A tyrosine on a loop of the target, a SiaC family regulatory phosphoprotein domain-containing protein from the Bacteroidota/Chlorobiota group, lies between an aromatic patch and an acidic stretch. A 94-residue minibinder is modelled across both. Every structure and binding outcome here is a computer prediction, not a measurement.

Target sequence: MEDLIIRGEKKTYFTPDVNFSASTGICTISGESYQEETFEFFNRLIAWLEEYIVKIRKPIEMNYKLTYFNTSSARAIQEMVIMLKKYKDQGGNVTINWYYVDEEDSTYEEAEDMQAQVGIRFNMIKMEGND

Starting binder: GVYFTIGGIRFRRIRIRVPAEVAEEVLREIEKNKELEVLARGEKFKLLKLKDDIVLLKIEDAGNGKAYIELVKPDESAERAEEIFFELLRRLRQ

Structure prediction before any mutation:
């Protein structure tokens, strides 16, 4: 299967940058996510991960490097995390890295809520350059 | 958490640390969008109406020239208020 590489848009709305590697299982979503067609965008990522799990079944390292995301993006990300939890429960090797700037930001709080709601732990990684 | 309930309605909090001037500008500029009606205002907050939804925009001091700008909206609605908030925030963080 091929890598999933999407360059984010930064116009009227913002979509994140995506780099999912089929050869390494290292998957990164970065930037900002605020868009009208949130589930259309994220369903492409989910479909790629489903194919990886079925065809390759190797470790997945998911890296969330998002500075902002709207409510619908948060819901779509939670669906991704639910899918990764399911893979882990079935014996898959899953690592989730959640990058944050400030513990008081809602992106940090979203990650805490997702961990509790889904029942999977993240590596919480503070980004350089602010504070 | 980002969720809380008031009067049986679930709300979601979106909270971002920015330069204090940016937070104040966002608060000042939000009402320029004619889709939003100001119901109440103070030095550090505005209560806004979007159609049938009520949203709150507020600022809290974060020290070191920074502030938290926070949008509180109903969890299941008022997506347009979120769009306006993020559009302003991006424009004003230059």

That tyrosine is the target's Tyr68. The binder's second helix covers it and the target's Phe14, Tyr34, Asn70 and Thr71, while the binder's second strand runs along the acidic stretch from Asp102 to Glu110. Each variant is compared with the incumbent, the best design so far. Substitutions are always in the binder.

## Positions 1 and 90

The first variant has serine in place of Gly1, which grazes the target's Glu109 and Asp113, and histidine in place of helix residue Arg90, which rests against the target's Phe14 and Tyr34. It is a keeper, predicted to bind better, and becomes the incumbent. Ser1 hydrogen-bonds to Asp113, while His90 keeps the aromatic contacts and hydrogen-bonds to the target's Tyr68. Either new bond could explain the gain.

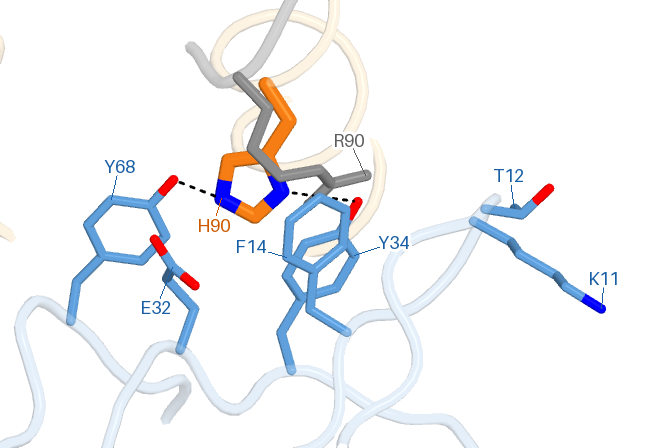
Histidine in place of Arg90 near Phe14, Tyr34 and Tyr68, with the old side chain gray, the new one orange and target residues blue. Throughout, dashed lines are the polar contacts of just the one model drawn; a bond that most other predictions lack is treated as absent in the text.

## Positions 2 and 12

Glutamine goes in place of Val2, which lies against the target's Ser106, Glu109 and Glu110, and lysine in place of Arg12, which leans on Thr71 and pairs with Glu110. The prediction: a worse binder. Gln2 hydrogen-bonds to Glu110 and Asp113, but the binder's Ser1 loses its bond. Lys12 keeps the polar links without resting against Thr71, so arginine's flat guanidinium group may fit better.

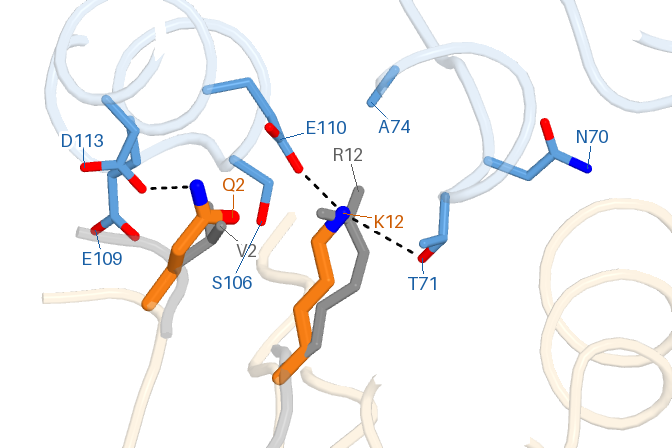
Glutamine in place of Val2 and lysine in place of Arg12, near the target's Thr71, Glu110 and Asp113.

## Positions 10, 12, 68 and 75

This variant puts aspartate in place of Arg10, asparagine in place of Arg12, threonine in place of Tyr68 and leucine in place of Asp75. The originals respectively brush the target's Gln117, pair with Glu110, hydrogen-bond to Asp102 and pair with Arg75. As a result, much predicted affinity is lost. Both salt bridges and the Asp102 bond disappear, and Asp10 finds no partner. Poorer charge matching is a likely cause, though no substitution can be singled out.

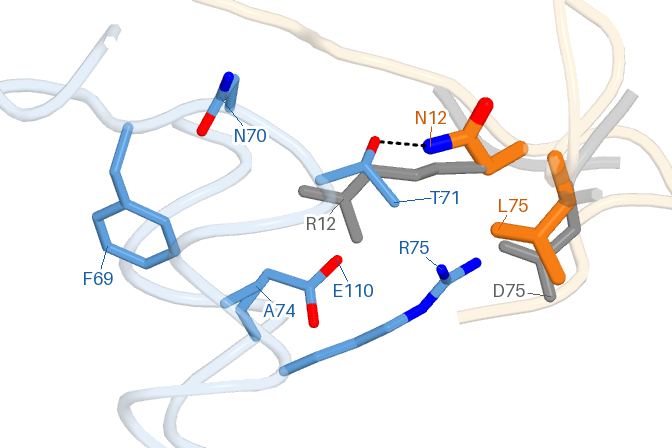
Asparagine in place of Arg12 and leucine in place of Asp75, near the target's Thr71, Arg75 and Glu110.

## Positions 82 and 86

On the second helix, threonine goes in place of Glu82, which hydrogen-bonds to the target's Thr71, and valine in place of Phe86, which nestles against the target's Tyr34, Tyr68 and Asn70. The binder is now expected to bind far less readily. No reliable bound arrangement emerges, so the new contacts are unknown. Short, beta-branched side chains may both fall short of the target and strain the helix.

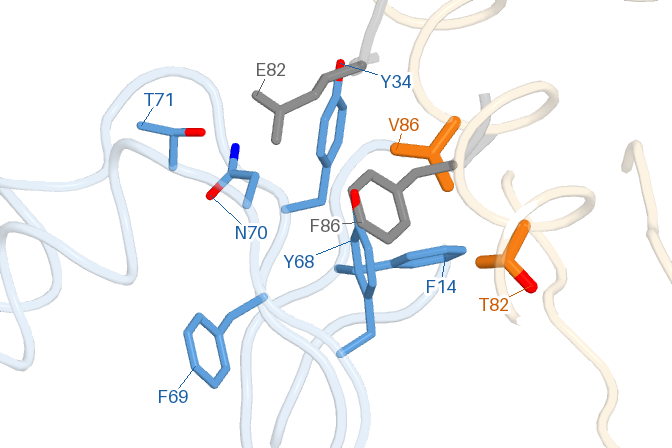
Threonine in place of Glu82 and valine in place of Phe86, near the target's Tyr34, Tyr68, Asn70 and Thr71.

## Position 83

Next comes phenylalanine in place of Glu83, a helix residue that only skims the target's Tyr13. This variant should bind more avidly than the incumbent, and replaces it. Phe83 settles against the target's Tyr13, Tyr34 and Glu36, and the binder's Arg80 gains a salt bridge to Glu36. A ring probably suits these tyrosines better than a carboxylate, especially with an acid nearby.

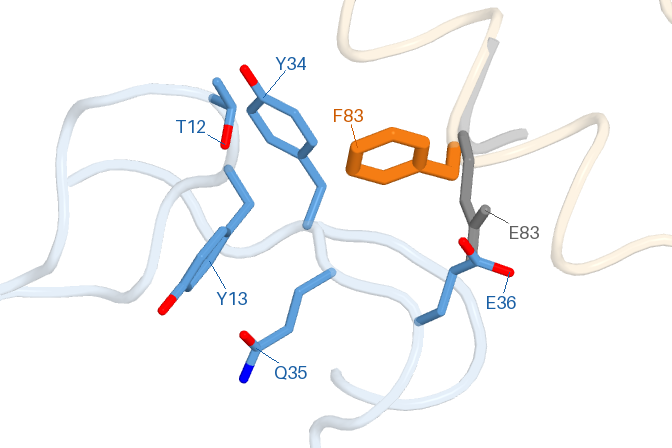
Phenylalanine in place of Glu83, near the target's Tyr13, Tyr34 and Glu36.

## Position 2

Here alanine goes in place of Val2, which touches the target's Ser106, Glu109 and Glu110 and bonds to Asp113 through its backbone. The model predicts no gain, no loss, and the incumbent stays. Ala2 keeps the backbone bond and the Glu110 contact, and the binder's Tyr3 now meets Glu110 too. Valine's extra bulk seems dispensable.

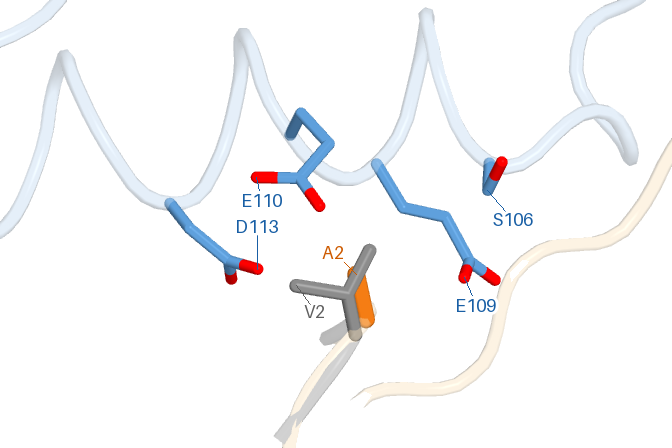
Alanine in place of Val2, near the target's Ser106, Glu109, Glu110 and Asp113.

## Positions 2 and 73

Alanine in place of Val2, beside the acidic helix, is joined by methionine in place of Lys73, a strand residue that hydrogen-bonds to the target's Thr71. The computed result: a worse binder. Ala2 still holds Asp113, but Met73 makes no lasting contact. Since the alanine alone is neutral, suspicion falls on methionine, though the lost bond need not be the cause.

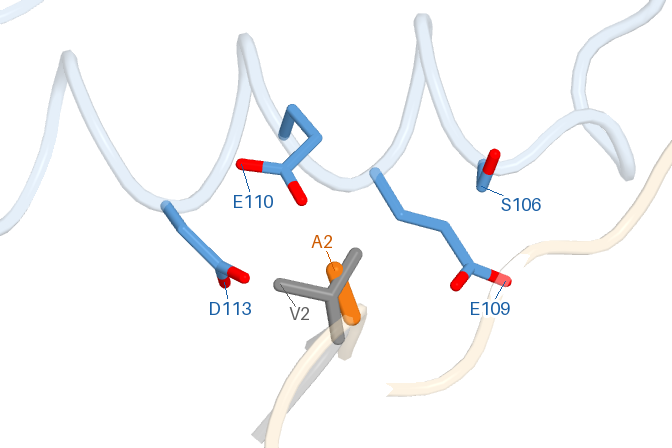
Alanine in place of Val2, with the target's Glu109, Glu110 and Asp113 alongside.

## Positions 1, 75, 83 and 86

This variant has alanine in place of Ser1, asparagine in place of Asp75, tyrosine in place of Phe83 and asparagine in place of Phe86. The first two originals engage the target's Asp113 and Arg75, and the rings flank its Tyr34. Modelled affinity falls steeply. The Asp113 bond and Arg75 salt bridge vanish, and Asn86 loses touch with the target's Phe69 and Asn70. Tyr83 stays against the tyrosines and bonds to Thr12's backbone, so the other substitutions look likelier causes.

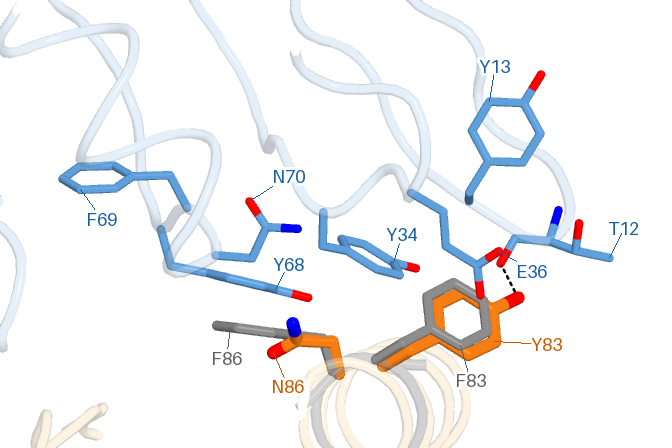
Tyrosine in place of Phe83 and asparagine in place of Phe86, near the target's Thr12, Tyr13, Tyr34 and Tyr68.

## Positions 15 and 82

Methionine goes in place of Arg15, which hydrogen-bonds to the target's Glu104 backbone and Ser106, and aspartate in place of Glu82, which bonds to Thr71's backbone and side chain. The variant is predicted to bind less readily. Met15 keeps the backbone links to Ser106 but releases Glu104, while Asp82 holds Thr71 only by its backbone. Lost charge at 15 or shorter reach at 82 could be responsible.

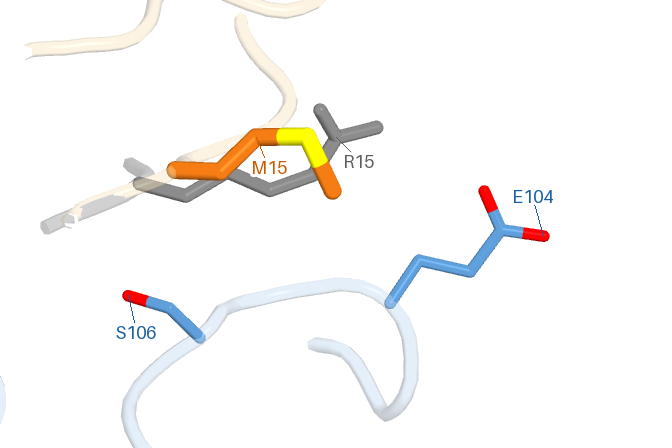
Methionine in place of Arg15, near the target's Glu104 and Ser106.

## Position 82

Now histidine goes in place of Glu82, the partner of the target's Asn70 and Thr71. This variant should bind far less avidly than the incumbent. His82 touches Asn70 but makes no bond to Thr71, and the binder's Phe83 and Phe86 lose contacts as well. Together with the threonine and aspartate variants, this suggests that the position needs both glutamate's length and its hydrogen-bond-accepting carboxylate.

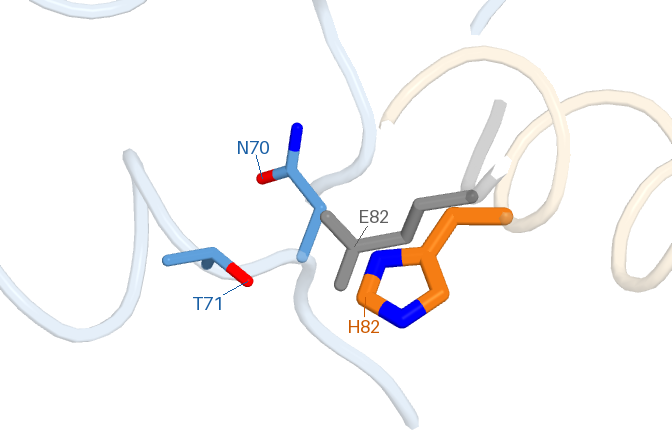
Histidine in place of Glu82, near the target's Asn70 and Thr71.

## Positions 2 and 83

Alanine in place of Val2, by the target's Glu110, is paired with lysine in place of Phe83, which lies against Tyr13, Tyr34 and Glu36. The variant is dropped, with weaker binding predicted. Ala2 behaves much as before. Lys83 takes over the Glu36 salt bridge from the binder's Arg80 but leaves both tyrosines, so ring contact appears more valuable here than charge pairing.

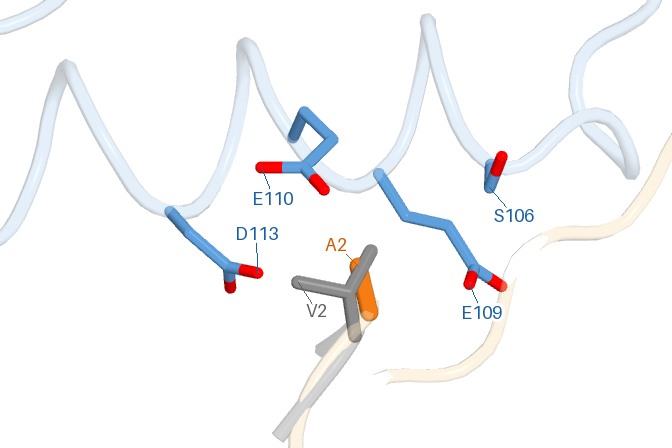
Alanine in place of Val2, beside the target's Ser106, Glu109 and Glu110.

## Positions 2, 16, 17 and 75

This variant combines alanine in place of Val2, leucine in place of Ile16, lysine in place of Arg17 and glutamate in place of Asp75. The originals meet the target's Glu110, Tyr68, Asp102 and Arg75, respectively. The prediction: a better binder, and all four are carried forward. Each keeps that partner. Elsewhere, the binder's Glu79 gains a bond to Asn70 and Arg12 one to Phe69's backbone, while Lys73 releases Thr71. Those gains also appear in weaker variants, so the contacts do not clearly explain the improvement.

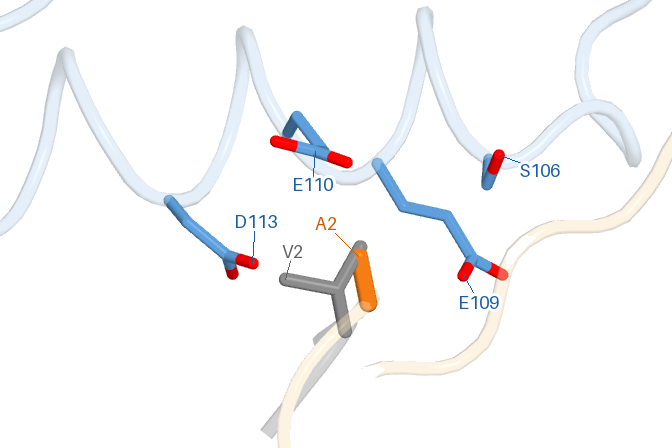
Alanine in place of Val2, next to the target's Glu109, Glu110 and Asp113.

## Position 59

Valine goes in place of Ile59, a strand residue with no persistent target contact. Predicted affinity is neither gained nor lost, and the incumbent stands. Val59 also stays clear of the target, and the fold presumably tolerates the missing carbon.

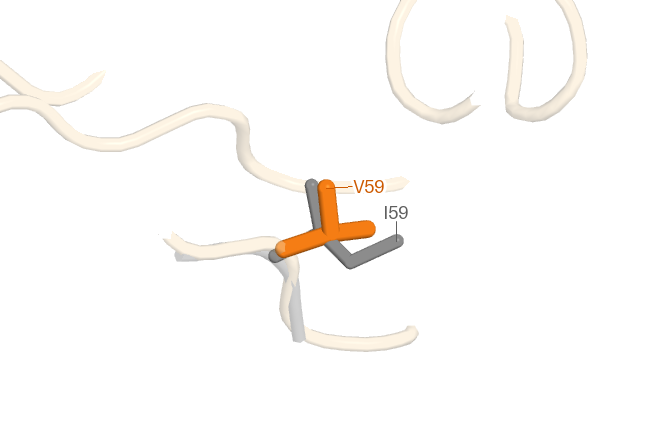
Valine in place of Ile59, with no target residue close enough to show.

## Positions 30 and 54

Methionine goes in place of Ile30, in the first helix, and leucine in place of Ile54, in a strand; both lie off the interface. The variant is expected to bind as before and is not retained. Neither new residue engages the target, and both preserve hydrophobic character.

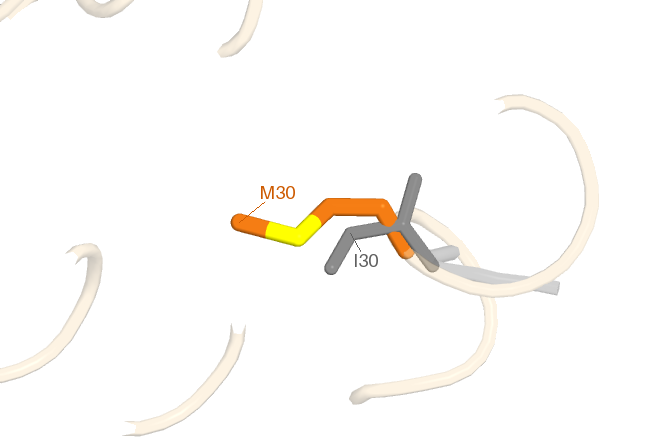
Methionine in place of Ile30, with no target residue nearby.

## Position 50

Glutamate goes in place of Leu50, another strand residue away from the target. This variant should bind less avidly than the incumbent. Glu50 has no target partner either, yet the binder's Tyr68 loses its bond to the target's Asp102. A charge at this hydrophobic position may unsettle the sheet, but the contacts cannot establish that.

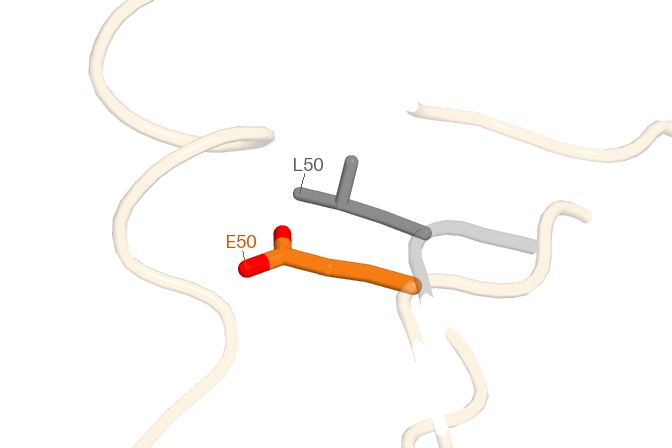
Glutamate in place of Leu50, with no target residue in range.

## Positions 34 and 46

Proline goes in place of Lys34, in a loop, and alanine in place of Lys46, in a strand; neither lysine engages the target. The forecast is no gain, no loss, so the incumbent remains. The replacements also stay off the interface, which probably explains the tolerance.

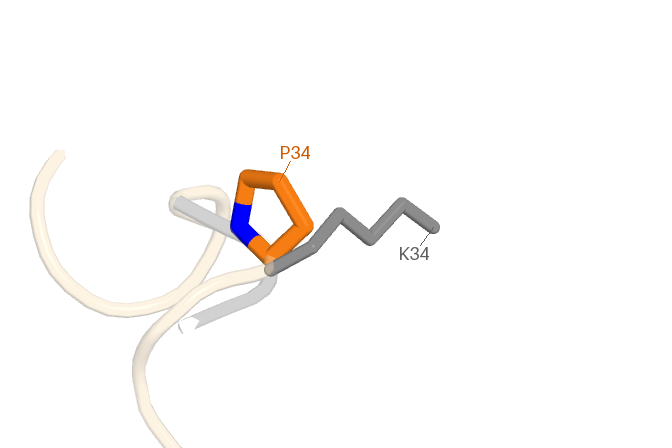
Proline in place of Lys34, with no target residue close by.

## What the target wants

The best design carries Ser1, Ala2, Leu16, Lys17, Glu75, Phe83 and His90, and is predicted to bind far better than the start, with a confidently modelled interface.

Final binder: SAYFTIGGIRFRRIRLKVPAEVAEEVLREIEKNKELEVLARGEKFKLLKLKDDIVLLKIEDAGNGKAYIELVKPEESAERAEFIFFELLHRLRQ

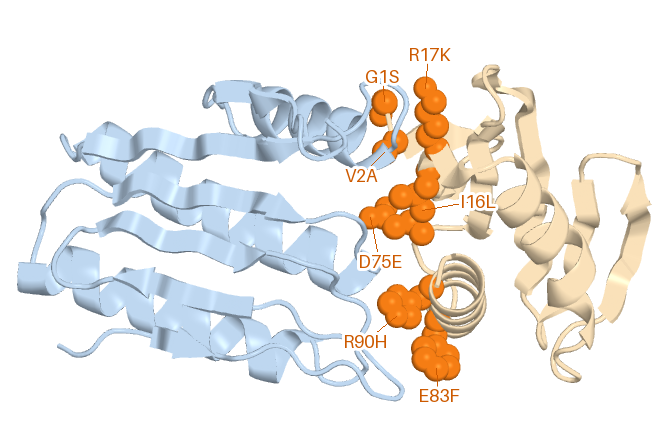
The final complex, with the target pale blue, the binder pale orange and side chains that differ from the start as orange spheres.

On the binder's second helix, the predictions favor glutamate at 82 to hold the target's Thr71, and phenylalanines at 83 and 86 against its aromatic patch, with histidine at 90 alongside. Glu82 and Phe83 have the clearest support, since each is tested by a lone substitution.

Along the second strand, they favor basic residues at 12, 13, 15 and 17 facing the target's acidic stretch, and an aliphatic side chain at 16 against its Tyr68. The best design also keeps an acid at 75 for the target's Arg75, a tyrosine at 68 for Asp102, and small residues at 1 and 2 bonding to Asp113, though most of this evidence comes from combined substitutions.

The predictions argue against replacing Glu82, shrinking Phe86, putting charge at 83 or methionine at 73, and breaking salt bridges to the target's Glu110 and Arg75. Away from the interface, conservative changes bring no predicted benefit, and an acid at 50 weakens modelled binding.